Biochemist: What surface does this minibinder cover on its target, a BTB domain-containing protein from Heteroderinae?

The target sequence, possibly a single domain, is: MSNSSSSNSRRKRLLNTGNGADVHFLVGEGDEKELLPAHKALLGTASDVFEAMFRFDAQNAPAAAAAAGTVPSEVIEPVEVPDVEVGAFKAILAFIYADDLRALNGDNAIAVLYAAKKYDVAGLVKFLCELFHREAEQCFCRI

The starting binder is: DIIEMLVKKVEEVADKYEEEGIISKRMAKSSKRLIRFLYSEGDDEEFFFFAVNLVFFFFELDKEQ

Co-folded model of the target and the binder:
Amino acid sequence: MSNSSSSNSRRKRLLNTGNGADVHFLVGEGDEKELLPAHKALLGTASDVFEAMFRFDAQNAPAAAAAAGTVPSEVIEPVEVPDVEVGAFKAILAFIYADDLRALNGDNAIAVLYAAKKYDVAGLVKFLCELFHREAEQCFCRI
Amino acid sequence: DIIEMLVKKVEEVADKYEEEGIISKRMAKSSKRLIRFLYSEGDDEEFFFFAVNLVFFFFELDKEQ
């Protein structure tokens, strides 16, 4: 009997520990900036935007290193994401890694939707759109 | 441009509701970022959908006050 929850637990552990991370995101602005480790294969599978980003970076790394006079693998610059709140970025990661929606609340839902739209996290965008549509329907019906 | 006028109106509503304490600073900032992003994408149908739903969401929060 295969155990799919074991797979999910491993992905959660990867997210929480950053073990095997091959990309880092510098998310947020000012004192709220946070460096978040992540895994390109997991992100690229879930998001065409992340996939395209990593494909482009891989194609340009040798040329950029050559222009700078450095070895391509010596220093990996973090991906800067100043326009997304750290909590919102963590929420899209939790969804991508583990289908975890427990971080969502009324205060952060719009920030998470922005992040999900920006990175084309389709399942999360769909969930949030349906949630907002349901709220609008309830208001309309009362009038 | 009618769409740009609507962007500005949504931003004004968000600022007003933040000032009145109806929505949080996070909600106002996020709403403005979202509406500007959708404007830049150029999908008018999606833009109107979210613009309308944002305003109704704020309205629901105001009624809970």

Structural biologist: It covers a mostly helical surface, with a hydrophobic stretch formed by Ile110, Leu113, Tyr114, Cys129 and Phe132. Acidic Glu85 and Asp107 and basic Lys117 and Lys118 border it, and the binder lays its second and third helices across it. The structures and all changes in binding come from computation, not experiment. The binder has 65 residues, so any higher number belongs to the target.

Biochemist: The first round is R26N/F37H. What do those residues touch?

Structural biologist: Both sit in helix 2, where Arg26 forms salt bridges with Glu85 and Asp107, and Phe37 rests against Tyr114, Lys117 and Lys118. Predicted binding is weaker. Asn26 only grazes the acids, and His37 loses Lys118. Histidine may cover that patch less well than phenylalanine, but the two swaps aren't separated.

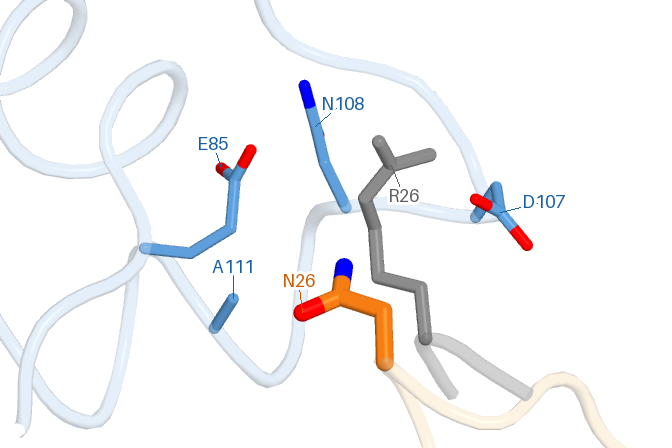
R26N near the target's Glu85 and Asp107, with the old side chain gray, the new one orange and target residues blue. Each close-up shows one of several predicted models, with close polar atoms joined by dashes; the discussion ignores those that don't recur across predictions.

Biochemist: What about F56R?

Structural biologist: Phe56, in helix 3, leans on Ala136. Predicted binding is about the same, so the swap isn't kept. Arg56 holds that contact and adds Phe140, suggesting that a ring is dispensable here.

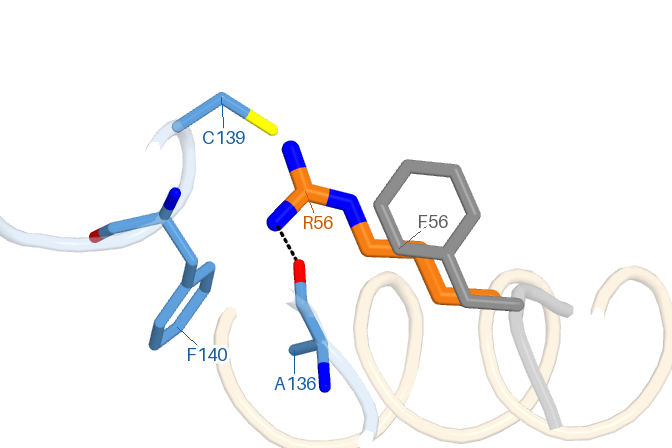
F56R beside the target's Ala136, Cys139 and Phe140.

Biochemist: And F57P/E60D?

Structural biologist: In helix 3, Phe57 contacts Ile110 and Glu60 pairs with Arg142. This is a poorer predicted binder. Neither new residue keeps a steady contact, and the binder shifts, with Phe49 and Phe50 leaving Cys129 as other contacts form. Proline lacks the backbone hydrogen a helix needs, so it probably distorts this one.

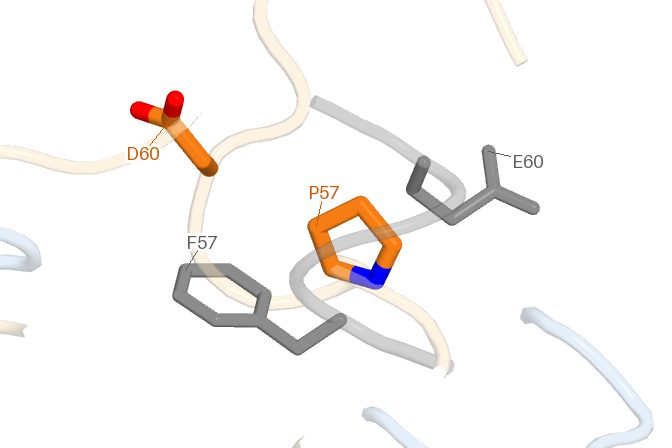
F57P/E60D, with the old binder laid onto the new pose.

Biochemist: How does S30L/L34N/N53E/K63I fare?

Structural biologist: In helix 2, Ser30 nestles against Ile110 and Ala111, and Leu34 against Leu113 and Tyr114. In helix 3, Asn53 meets Phe132 and Lys63 lies near the like-charged Arg142. Predicted binding is far weaker, and the binder can't be placed reliably. Crowding at position 30 or polar groups on the hydrophobic surface could be responsible.

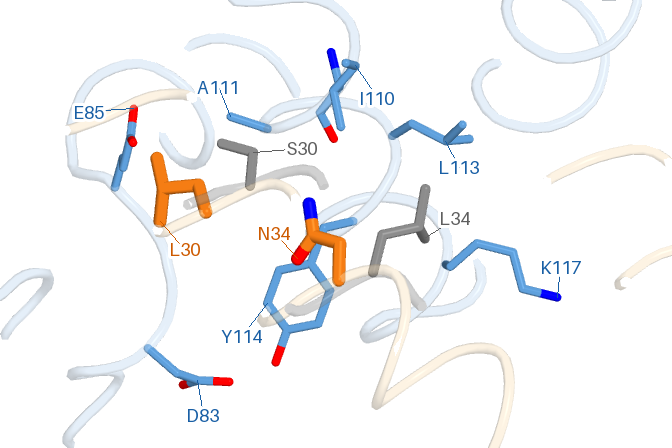
L34N and S30L laid onto the earlier pose, near the target's Ile110, Ala111, Leu113 and Tyr114.

Biochemist: What happens with S24T/R26N/F50Y/F56G?

Structural biologist: Ser24, in a loop, hydrogen-bonds to Asp107, and Arg26 bridges both acids. Phe50 lies on Leu113 and Cys129, and Phe56 on Ala136. Predicted binding hardly changes, so the starting sequence remains the working design. Thr24 and Asn26 both hydrogen-bond to Asp107, Tyr50 adds Lys117, and Gly56 scarcely reaches Ala136. Either gains offset losses, or the lost contacts matter little.

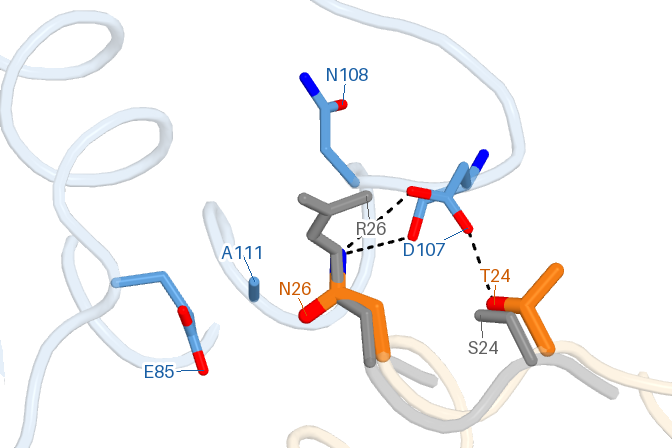
R26N and S24T near the target's Glu85, Asp107 and Asn108.

Biochemist: And E60P alone?

Structural biologist: It replaces the glutamate paired with Arg142, and predicted binding weakens. Pro60 has no stable partner. Phe49 leaves Cys129 and Phe57 leaves Ile110, although Leu34 gains Ile110 and Phe50 gains Phe132. That rearrangement suggests proline disturbs the helix, beyond removing a salt bridge.

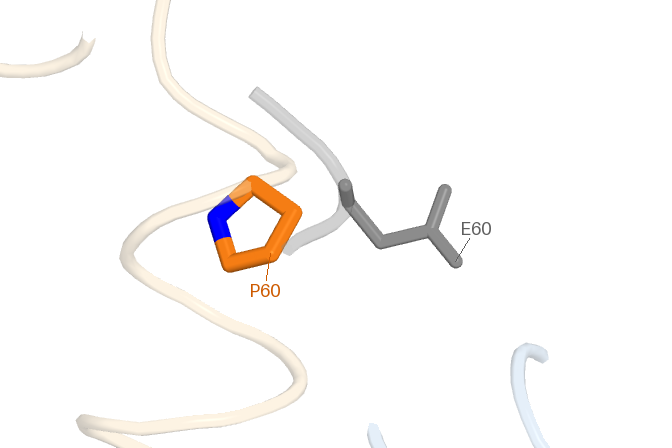
E60P, with the old binder superimposed on the new pose.

Biochemist: What does R26Y/L38P/E46Q/F50L do?

Structural biologist: Arg26 pairs with the acids, Leu38 skims Lys117, Glu46 forms a salt bridge with that lysine, and Phe50 covers Leu113 and Cys129. The result is a far poorer predicted binder, with no trustworthy pose. A proline inside helix 2 is a plausible cause, though any of the swaps could contribute.

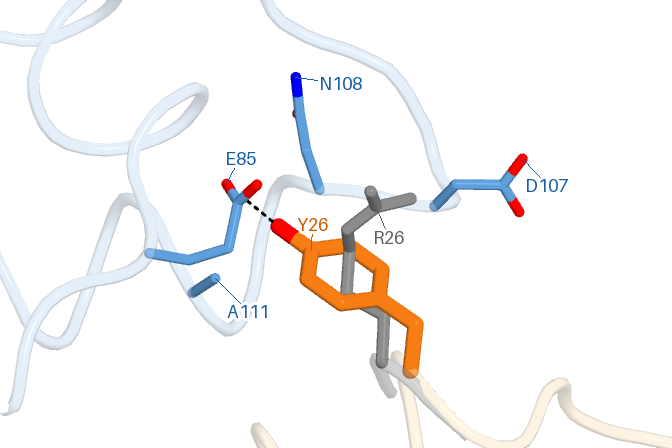
R26Y beside the target's Glu85, Asp107 and Asn108.

Biochemist: How about S30I/F37E?

Structural biologist: Ser30 fits against Ile110 and Ala111, while Phe37 spans Tyr114 and both lysines. Predicted binding is much weaker, and no dependable placement emerges. Isoleucine may be too bulky, and glutamate, despite a charge that suits lysines, may be a poor substitute for an aromatic face.

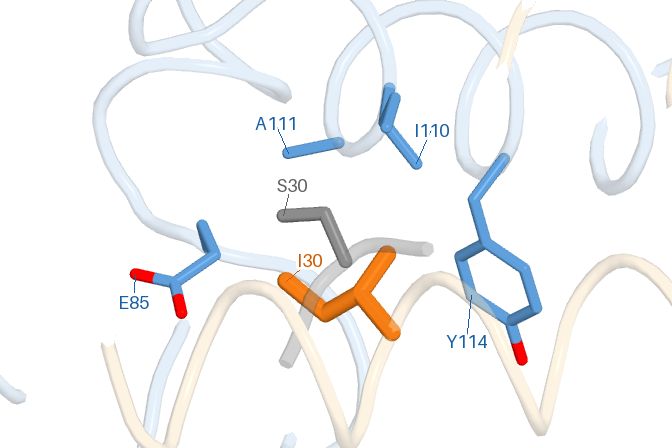
S30I near the target's Ile110, Ala111 and Tyr114.

Biochemist: And F50Y/F56R/F57Y/E60A?

Structural biologist: Along helix 3, Phe50 touches Leu113 and Cys129, Phe56 touches Ala136, Phe57 touches Ile110, and Glu60 pairs with Arg142. Predicted binding is stronger, and this becomes the working design. Tyr50 adds Lys117, Arg56 adds Phe140, and Tyr57 adds Phe132 and Glu135. Ala60 trades the salt bridge for contact with Cys139. F50Y and F56R both appear in neutral rounds, which hints at positions 57 and 60 without isolating either.

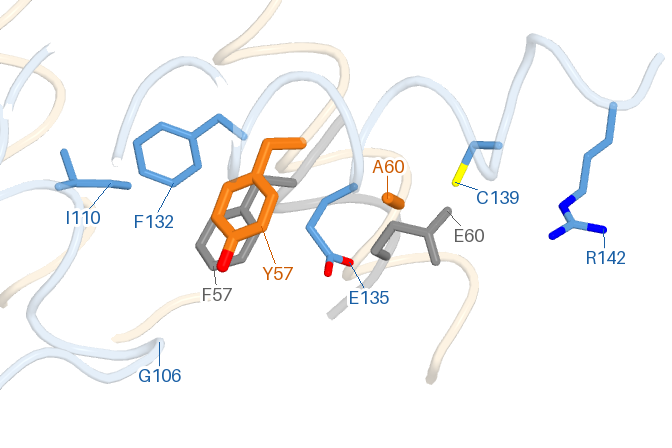
F57Y and E60A among the target's Ile110, Phe132, Glu135, Cys139 and Arg142.

Biochemist: What comes of F59L/E64R?

Structural biologist: Near the end of helix 3, Phe59 brushes Phe140 and Glu64 sits close to another acid, Glu135. The variant is a better predicted binder, so both swaps carry forward. Leu59 makes no lasting contact, while Arg64 forms a salt bridge with Glu135. Turning repulsion into attraction is the likeliest explanation, though neither swap is tried alone.

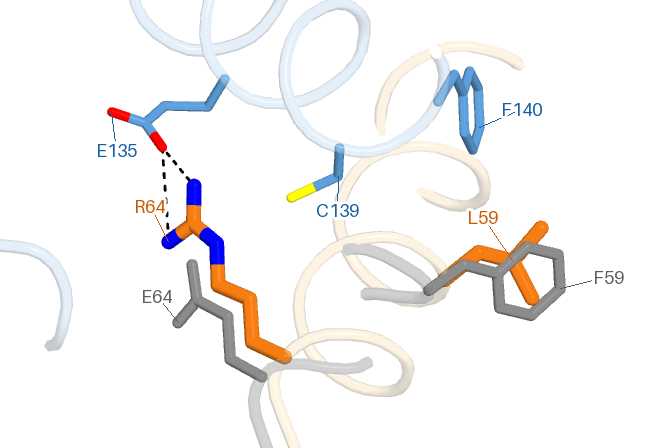
E64R and F59L near the target's Glu135, Cys139 and Phe140.

Biochemist: What about N53L?

Structural biologist: In the working design, Asn53 only grazes His133. Predicted binding gets stronger, and the swap is kept. Leu53 settles against Cys129 and Phe132, a nonpolar patch that probably suits leucine better than an amide in need of hydrogen bonds.

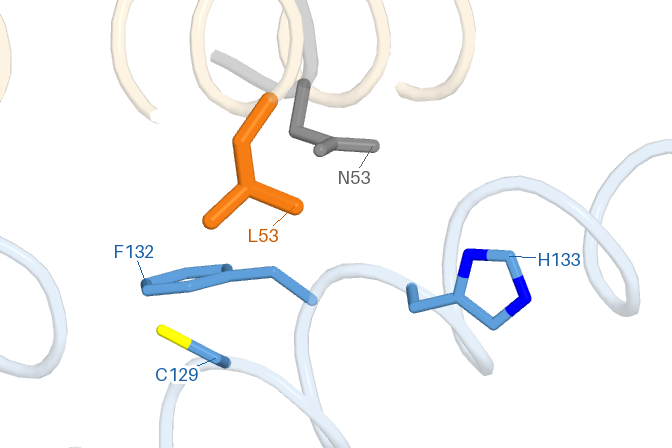
N53L beside the target's Cys129, Phe132 and His133.

Biochemist: And M27H/L53W?

Structural biologist: Met27, in helix 2, contacts Asp107 and Ile110, and Leu53 has Cys129 and Phe132. Predicted binding is far weaker. His27 hardly reaches the target, while Trp53 keeps Phe132 but trades Cys129 for Ile110 and Leu113. Other contacts rearrange, with Tyr57 losing Glu135. Tryptophan may be too large, though losing the methionine could also matter.

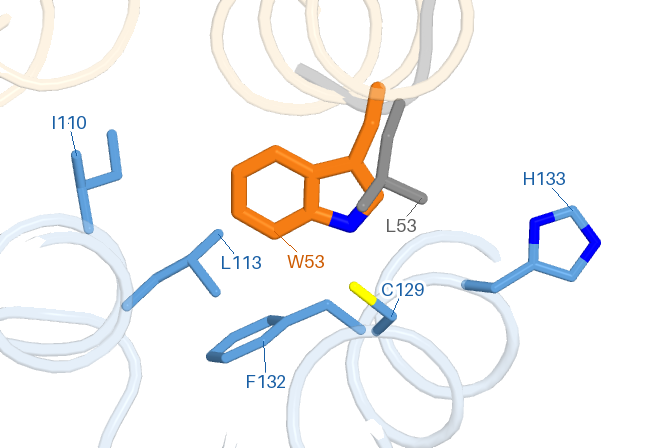
L53W among the target's Ile110, Leu113, Cys129 and Phe132.

Biochemist: How does S30Q/L34D/F49H/A60G turn out?

Structural biologist: Ser30 meets Ile110 and Ala111, and Leu34 now lies on Leu113, Tyr114 and Lys117. Phe49 skims Cys129, and Ala60 touches Cys139. This is a much poorer predicted binder, too uncertainly placed to read its contacts. Burying aspartate's charge at position 34 is one likely cost, and a larger residue at 30 may be another.

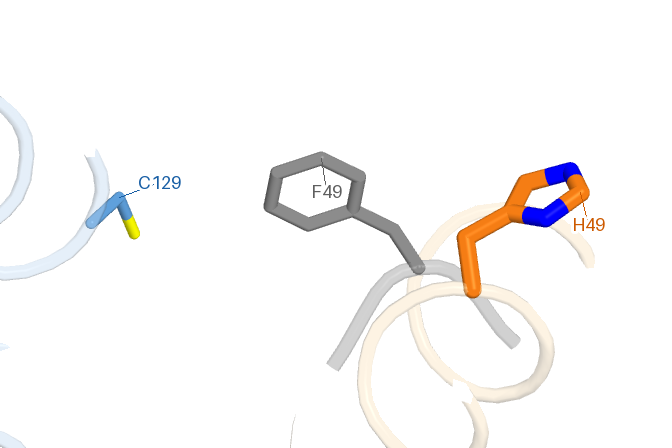
F49H laid onto the earlier pose, beside the target's Cys129.

Biochemist: What of R26N/S30G/L53M/K63A?

Structural biologist: Arg26 bridges the acids, Ser30 meets Ile110 and Ala111, Leu53 covers Cys129 and Phe132, and Lys63 has no regular partner. Predicted binding stays about level, so the working design stands. Asn26 hydrogen-bonds to Asp107, Met53 keeps leucine's partners, and Gly30 and Ala63 make only glancing contact. A tiny residue at 30 and a flexible hydrophobic one at 53 appear acceptable.

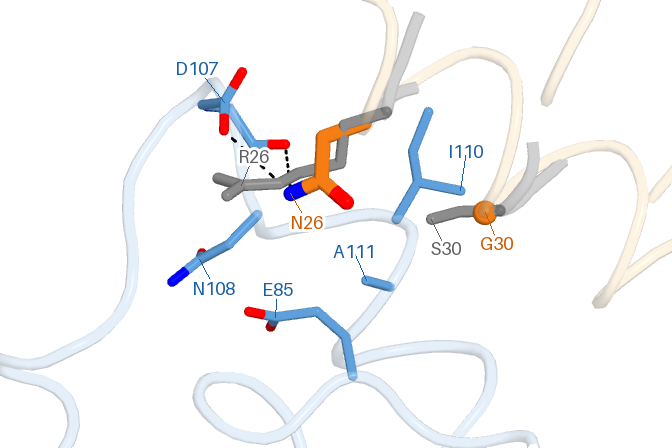
R26N and S30G near the target's Glu85, Asp107, Ile110 and Ala111.

Biochemist: And R26T alone?

Structural biologist: Arg26 has its salt bridges to Glu85 and Asp107, and also touches Asn108. Predicted binding is essentially unchanged, and the swap isn't adopted. Thr26 merely brushes Asp107 and Ala111, while Leu59 picks up Phe140. Those salt bridges seem to add little, perhaps because water competes for the charges.

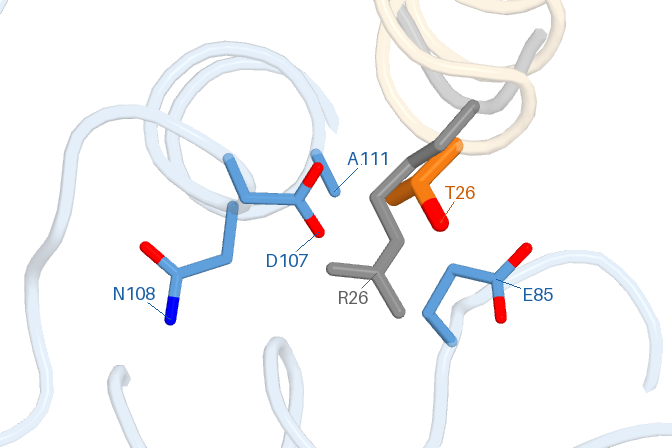
R26T beside the target's Glu85, Asp107 and Ala111.

Biochemist: What does D1S/M27Q do?

Structural biologist: The binder's Asp1 has no steady target contact, while Met27 rests on Asp107 and Ile110. It is about as good a predicted binder, so the working design stays. Ser1 remains free, and Gln27 keeps both partners while hydrogen-bonding to the backbone of Gly106. Its similar length probably lets it stand in for methionine.

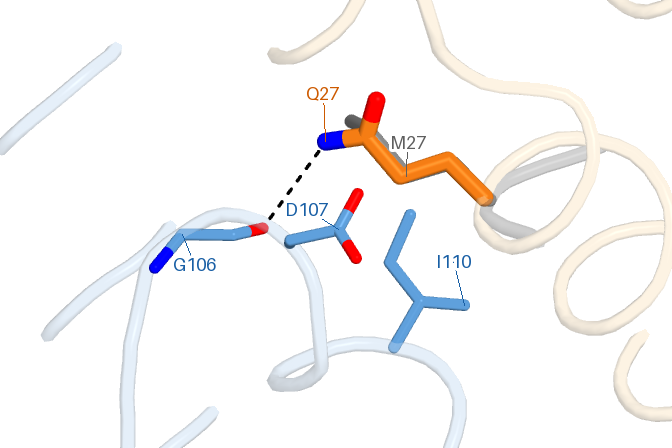
M27Q near the target's Gly106, Asp107 and Ile110.

Biochemist: And R26H/Y57K?

Structural biologist: Arg26 pairs with the acids, and Tyr57 spans Ile110, Phe132 and Glu135. Predicted binding is weaker. His26 hydrogen-bonds to both acids. Lys57 keeps Ile110 and Phe132 and pairs with Glu135, but Arg64 loses its own bridge to that glutamate. Since position 26 tolerates other swaps, I suspect the lysine, which gives up a ring and may compete with Arg64.

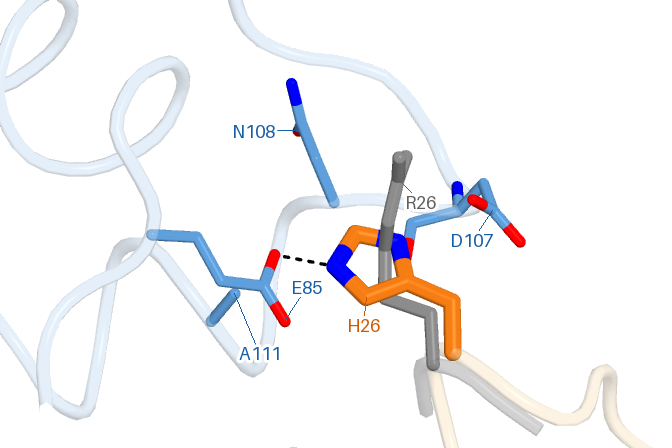
R26H beside the target's Glu85, Asp107 and Asn108.

Biochemist: Which design comes out best overall?

Structural biologist: The one carrying F50Y/N53L/F56R/F57Y/F59L/E60A/E64R. Its predicted binding is far stronger than the starting design's, and its interface is modelled with confidence.

Its sequence is: DIIEMLVKKVEEVADKYEEEGIISKRMAKSSKRLIRFLYSEGDDEEFFFYAVLLVRYFLALDKRQ

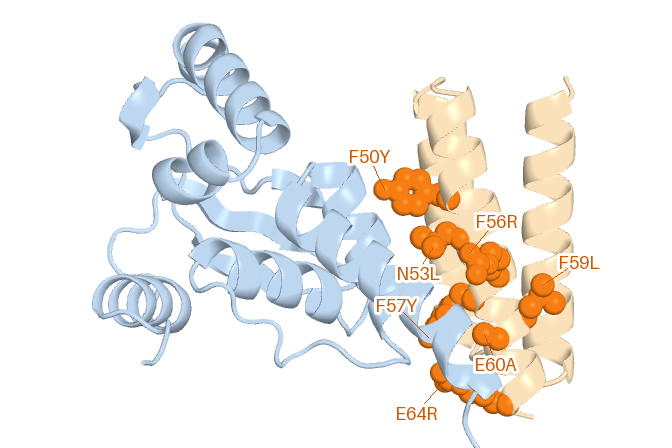
The whole final complex, with the target pale blue, the binder pale orange and side chains that differ from the start as orange spheres.

Biochemist: So what does this target want from a binder?

Structural biologist: The predictions favor hydrophobic coverage of the central surface: the binder's Leu34 and Phe37 around Tyr114, an aromatic residue at 50 on Leu113, Leu54 on Ile110, and Tyr57 reaching from Ile110 to Phe132. The clearest single gain is leucine at 53, against Cys129 and Phe132, where methionine also seems to fit. They also favor a small residue at 30, a flexible chain at 27, and a positive charge at 64 facing Glu135. Positions 26 and 56 are tolerant.

They disfavor prolines in the two contacting helices, polar or charged residues at 34 and 37, bulk at 30, tryptophan at 53 and lysine at 57. Most of these preferences come from combined swaps, so they remain inferences.